Scientist: The target is a DUF4911 domain-containing protein from a Bacillota bacterium: MSKDSNKTLYRGEAEILLSVEMSYVAPLKAFLEAEEGLFFMRVNETDKHVRLLIPREEETRARRFLRDLQKIIPFKIVSVNKSIPLN

The starting nanobody, numbered sequentially like the target, is: QVQLVESGGGLVQAGGSLRLSCVVSGSIPNVFYMGWYRQAPGKQRELVAAIFGRDKTVYVDSVKGRFTISKDNAKKTVYLQMNSLKPEDTADYFCNLGKRDESLRLVWGQGTQVTVSS

Predicted complex (target, then binder):
């Protein structure tokens, strides 16, 4: 089966990908940064995506916050991916 | 119950200035941000400016350098100083705050009209 028994398993984090127009990236970043310690954010310069890393146990709260934030900042949630550290 | 009351709108010539005020009444624990939005007829409400915590601010590009958001916590009031006004700034301006506990709950004022004539 696997020959890579020495590989490090992934941490328990969720990744959420957002799509947002460039003119709203700065407002979006400001709102996300104001919720300190919840979102670890990276912006891709060449596309309209913002990548968020969230502790897995905070995913439900983070997604609720994002859904509420959509009411005031135009963006879309593109995907939600989870890295689960299983043996 | 939290209520927001805007004032300071009116008719002004292009190039002029106005200062909007938003007075918050009631209990406001866990305020995440306070902000100003605007809505022109037939358009969606859009962000103008927001202030987070003590002094973090953000502006939409079309008003940056012309508008300044500020607050006076003792008076429970948020201000929007609008300078170098343009006809495209004509809109109904709404004060808004977001409370953060389990979720982000939004409270809106009823608005104050700003009309900028050329």

Colleague: All structures and effects on binding here are computed predictions, not measurements.

Scientist: What happens with glutamate in place of the binder's Pro29 and phenylalanine in place of Arg100?

Colleague: Predicted affinity falls sharply, and no reliable pose emerges. Pro29 in CDR1 has no steady target contact, while Arg100 in CDR3 forms a salt bridge with target Glu35. Phenylalanine cannot keep that pairing, though either substitution could be responsible.

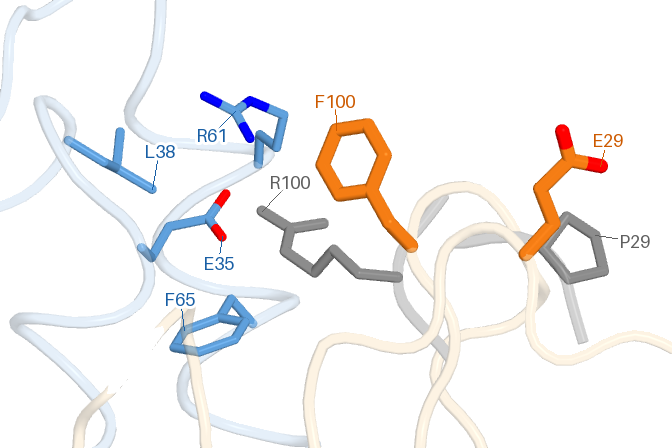
Phe100 and Glu29 overlaid on the starting pose near target Glu35 and Arg61, with old side chains gray, new ones orange and target residues blue. Dashes in these pictures mark polar contacts in a single prediction; the text goes by what most predictions agree on, which may be fewer bonds.

Scientist: With the start still our template, what about leucine in place of Phe52, threonine in place of Val58 and phenylalanine in place of Arg100?

Colleague: That is predicted to be deleterious. In CDR2, the template's Phe52 and Val58 cover target Pro27, Ala30, Phe31 and Ala34, a nonpolar helical patch. The new pose is uncertain, so contacts cannot apportion the loss.

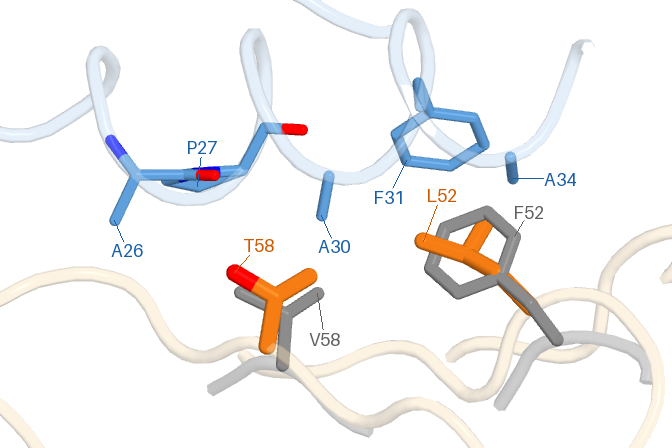
Leu52 and Thr58 with target Pro27, Ala30, Phe31 and Ala34.

Scientist: And tyrosine in place of Ala50, serine in place of Phe52 and arginine in place of Val58?

Colleague: Predicted affinity falls. The binder docks differently, with Tyr50 against target Ala26, whereas Ala50 meets target Phe31. Ser52 and Arg58 find no steady partners, suggesting that these polar side chains suit the patch poorly.

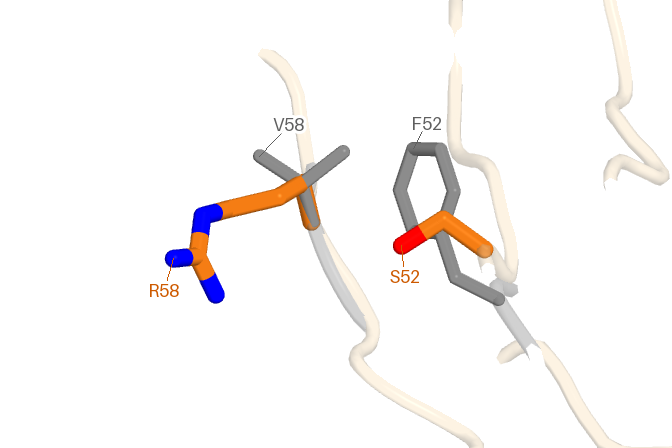
Arg58 and Ser52, with the template overlaid on the new pose.

Scientist: How about valine in place of Phe52, isoleucine in place of Val58 and leucine in place of Glu102?

Colleague: The predicted effect is deleterious. Ile58 additionally reaches target Phe31, but Ala50 loses it, and Val52 gives up target Ala30 and Ala34, perhaps being too short. In CDR3, Leu102 only grazes the target, like the glutamate it replaces.

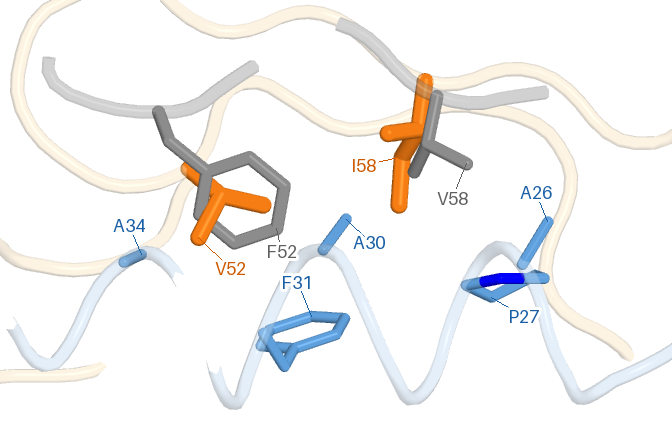
Val52 and Ile58 with target Pro27, Ala30, Phe31 and Ala34.

Scientist: What if isoleucine in place of Val58 comes with glycine in place of Leu104?

Colleague: Predicted affinity falls steeply, leaving no dependable pose. The template's Leu104, in CDR3, rests against target Phe65 and Asp68, with a backbone hydrogen bond to the latter. Glycine removes the side chain and may loosen the loop.

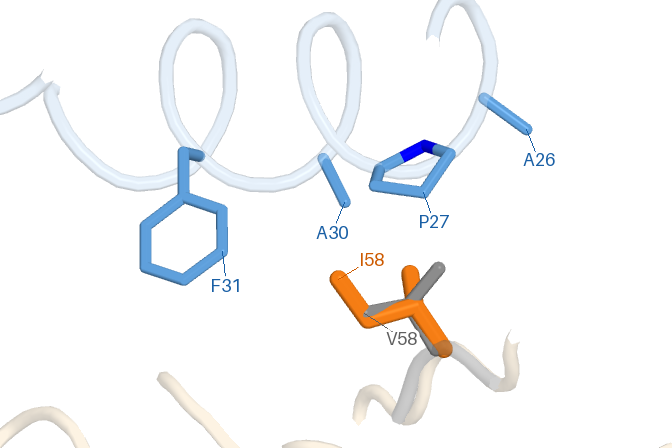
Ile58 overlaid on the template's pose near target Pro27 and Ala30.

Scientist: And tyrosine in place of Phe32 with glycine in place of Leu104?

Colleague: This pair is predicted to be strongly deleterious, with placement again uncertain. Gly104 is a shared suspect, but tyrosine also adds a hydroxyl where CDR1's Phe32 nestles among target Phe31, Ala34, Glu35 and Phe65.

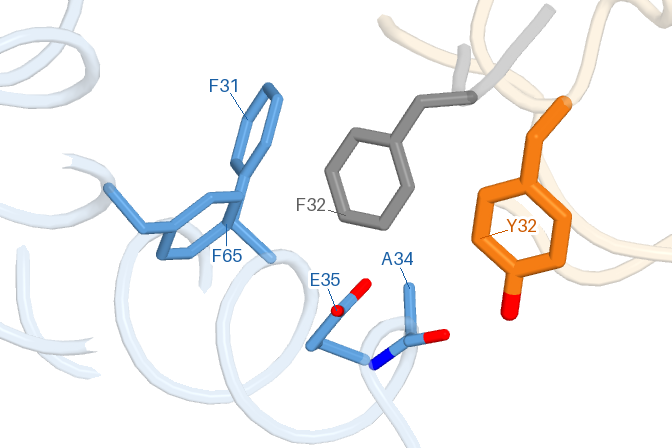
Tyr32 overlaid on the template's pose near target Phe31 and Phe65.

Scientist: What about aspartate in place of Arg100 and histidine in place of Leu104?

Colleague: Predicted affinity falls a long way. No convincing pose remains, but aspartate might repel target Glu35, and polar histidine may replace leucine's packing poorly.

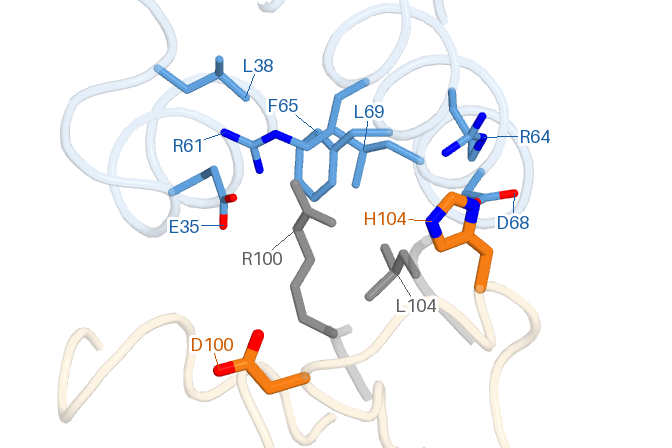
His104 and Asp100 overlaid on the template's pose near target Glu35, Phe65 and Asp68.

Scientist: How does valine in place of Met34 fare with leucine in place of Phe52 and threonine in place of Val58?

Colleague: Predicted affinity rises, and this design becomes the template. Leu52 retains target Ala30 and Phe31, and Thr58 retains target Pro27 and Ala30. Target Ile72 gains packing from Leu104 and a hydrogen bond from framework Tyr37 to its backbone. Binder position 34 makes no steady contact either way. The same CDR2 pair loses alongside Phe100, so context seems to matter.

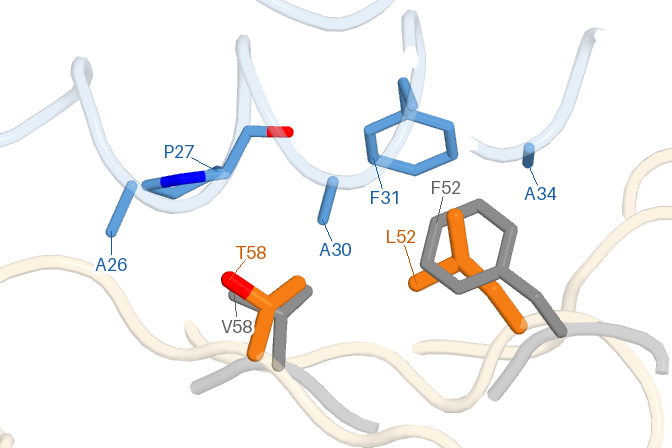
Thr58 and Leu52 with target Pro27, Ala30 and Phe31.

Scientist: What about glycine in place of Asp55 and phenylalanine in place of Arg100?

Colleague: They are predicted to be deleterious. Phe100 trades the salt bridge to target Glu35 for contact with target Phe31 and Phe65, while Arg54 gains a bridge to target Glu36. Arginine may be worth more than that packing, or Gly55, though not a steady contact, may unsettle CDR2.

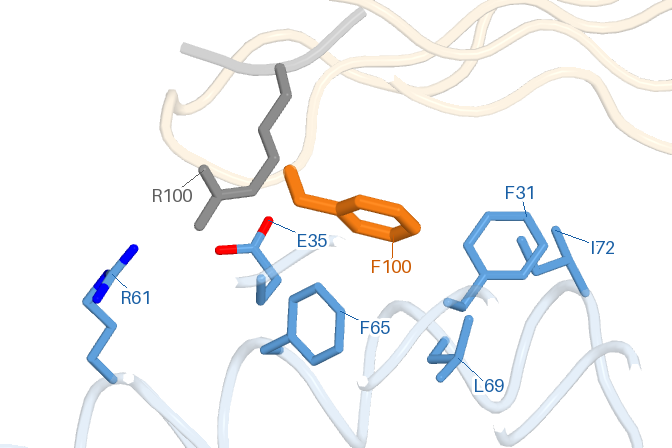
Phe100 with target Phe31, Glu35 and Phe65.

Scientist: And methionine in place of Phe32, phenylalanine in place of Leu104 and arginine in place of Leu106?

Colleague: There is a large fall in predicted affinity. The binder relocates, with Phe104 against target Arg42 and Leu53, Arg106 pairing with target Glu13, and Met32 just brushing target Phe40. The replaced residues probably help anchor it at target Phe31, Phe65, Asp68, Lys71 and Ile72.

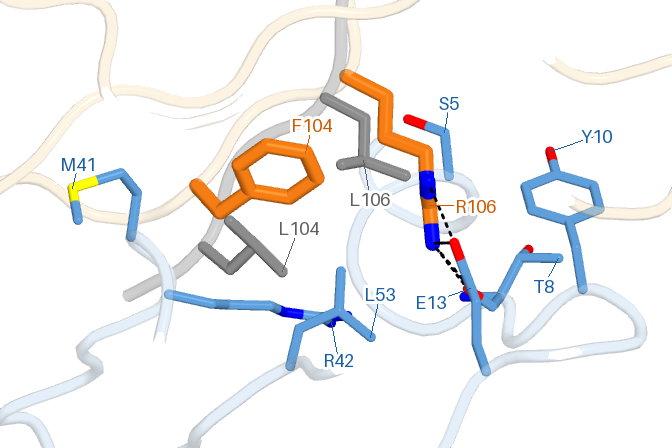
Phe104 and Arg106 near target Tyr10, Glu13, Arg42 and Leu53, with the template overlaid.

Scientist: What comes of leucine in place of Ile28 and glutamate in place of Pro29?

Colleague: The pair is predicted to be beneficial and joins the template. Neither CDR1 position touches the target steadily, before or after, so contacts do not explain the gain. Glu29 is evidently tolerated here, despite the earlier loss alongside Phe100.

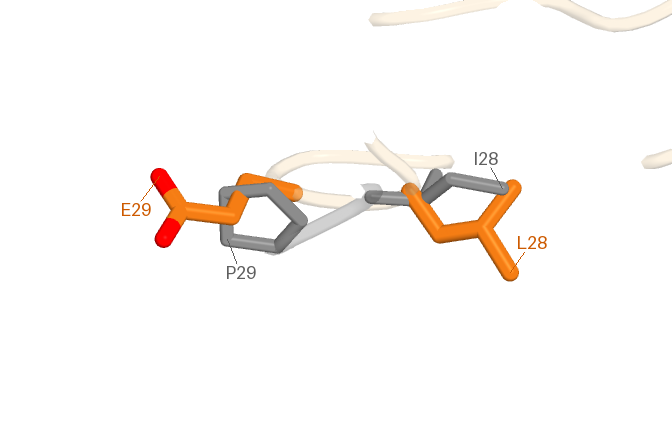
The binder's Leu28 and Glu29 substitutions.

Scientist: And isoleucine in place of Tyr33 with lysine in place of Tyr59?

Colleague: Predicted affinity falls heavily, without a trustworthy pose. Tyr33 spans target Phe31 and Ile72, while Tyr59 only skims target Ala26 and Pro27. Losing the Tyr33 ring seems the likelier cause, though it is not isolated.

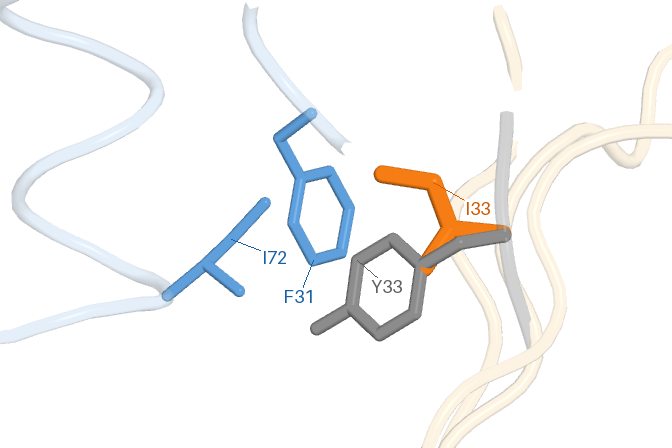
Ile33 overlaid on the template's pose near target Phe31 and Ile72.

Scientist: How about isoleucine in place of Leu52 and tyrosine in place of Leu104?

Colleague: The prediction is strongly deleterious. Ile52 adds target Ala34, but Tyr104 keeps only packing against target Asp68, losing target Lys71 and Ile72 and its backbone hydrogen bonds. Framework contacts with target Ser23 and Tyr24 also vanish. The ring may fit poorly where leucine sits.

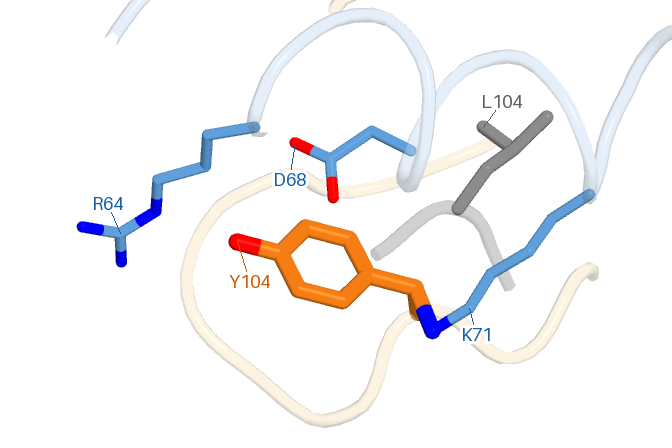
Tyr104 near target Arg64, Asp68 and Lys71, with the template overlaid.

Scientist: What about tyrosine in place of Phe32 and phenylalanine in place of Leu52?

Colleague: Predicted affinity falls sharply. The pose shifts, Tyr32 loses target Phe65 and Ile72, and binder positions 33 and 52 lose target Phe31. Burying a hydroxyl may be costly, which fits both Tyr32 designs, although neither isolates it.

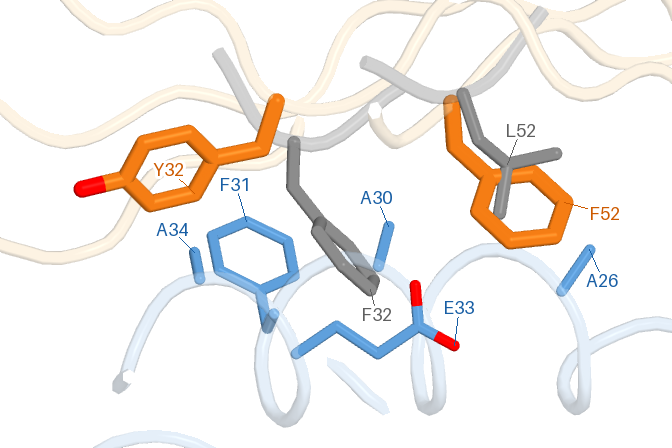
Tyr32 and Phe52 near target Ala30, Phe31 and Ala34, with the template overlaid.

Scientist: And tryptophan in place of Phe32 with serine in place of Gly53?

Colleague: Predicted affinity rises, and both are kept. Trp32 retains target Phe31, Phe65 and Ile72, exchanging target Ala34 for Asp68 and Leu69, so its broader ring plausibly fills the space between the helices better. Ser53 only brushes target Ala34. Arg54 pairs with target Glu36, and Arg100 moves from target Glu35 to Asp68, which loses its hydrogen bond with Leu104.

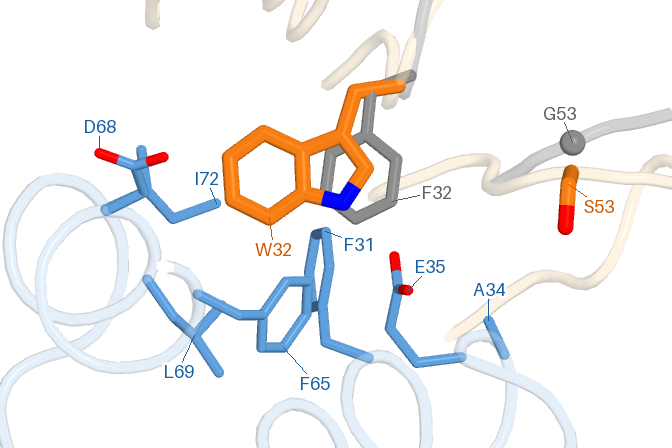
Trp32 and Ser53 with target Phe31, Ala34, Phe65, Asp68, Leu69 and Ile72.

Scientist: What of arginine in place of Tyr33, leucine in place of Arg100 and isoleucine in place of Leu106?

Colleague: Together they are predicted to be highly deleterious, and the pose is unresolved. Arg33 would bring charge to nonpolar target Phe31 and Ile72, Leu100 cannot form the salt bridge to target Asp68, and Ile106 reshapes a contact with target Ile72. Any could contribute.

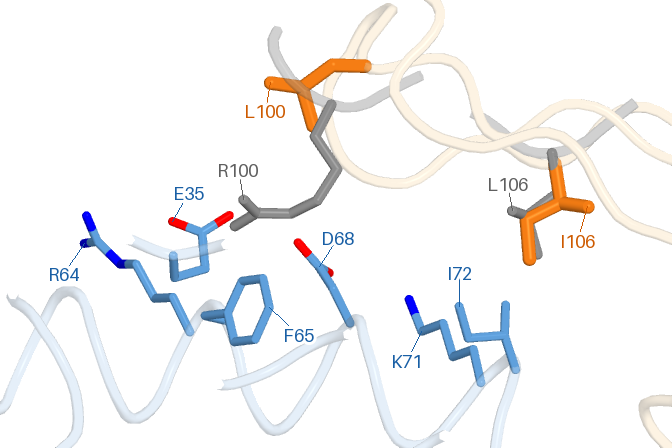
Leu100 and Ile106 overlaid on the template's pose near target Phe65, Asp68 and Ile72.

Scientist: Which design is best overall?

Colleague: The one carrying Leu28, Glu29, Trp32, Val34, Leu52, Ser53 and Thr58, with predicted affinity far above the start: QVQLVESGGGLVQAGGSLRLSCVVSGSLENVWYVGWYRQAPGKQRELVAAILSRDKTTYVDSVKGRFTISKDNAKKTVYLQMNSLKPEDTADYFCNLGKRDESLRLVWGQGTQVTVSS

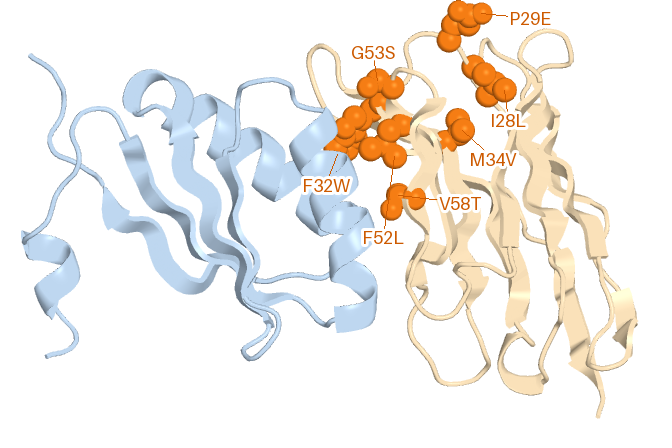
The final complex, with the target pale blue, the binder pale orange and substituted side chains as orange spheres.

Scientist: So what does this target want from a binder?

Colleague: The predictions favor aromatic Trp32 and Tyr33 against target Phe31 and Ile72, compact Ala50, Leu52 and Thr58 along the helix bearing target Ala30, and Leu104 and Leu106 along target Asp68, Lys71 and Ile72. Arg54 and Arg100 complement target Glu36 and Asp68, while framework Tyr37 and Glu46 add hydrogen bonds.

They disfavor designs that replace binder Tyr33, Arg100 or Leu104, put tyrosine at 32, or shrink 52 to valine or serine. Because the substitutions come in groups, each preference remains an inference.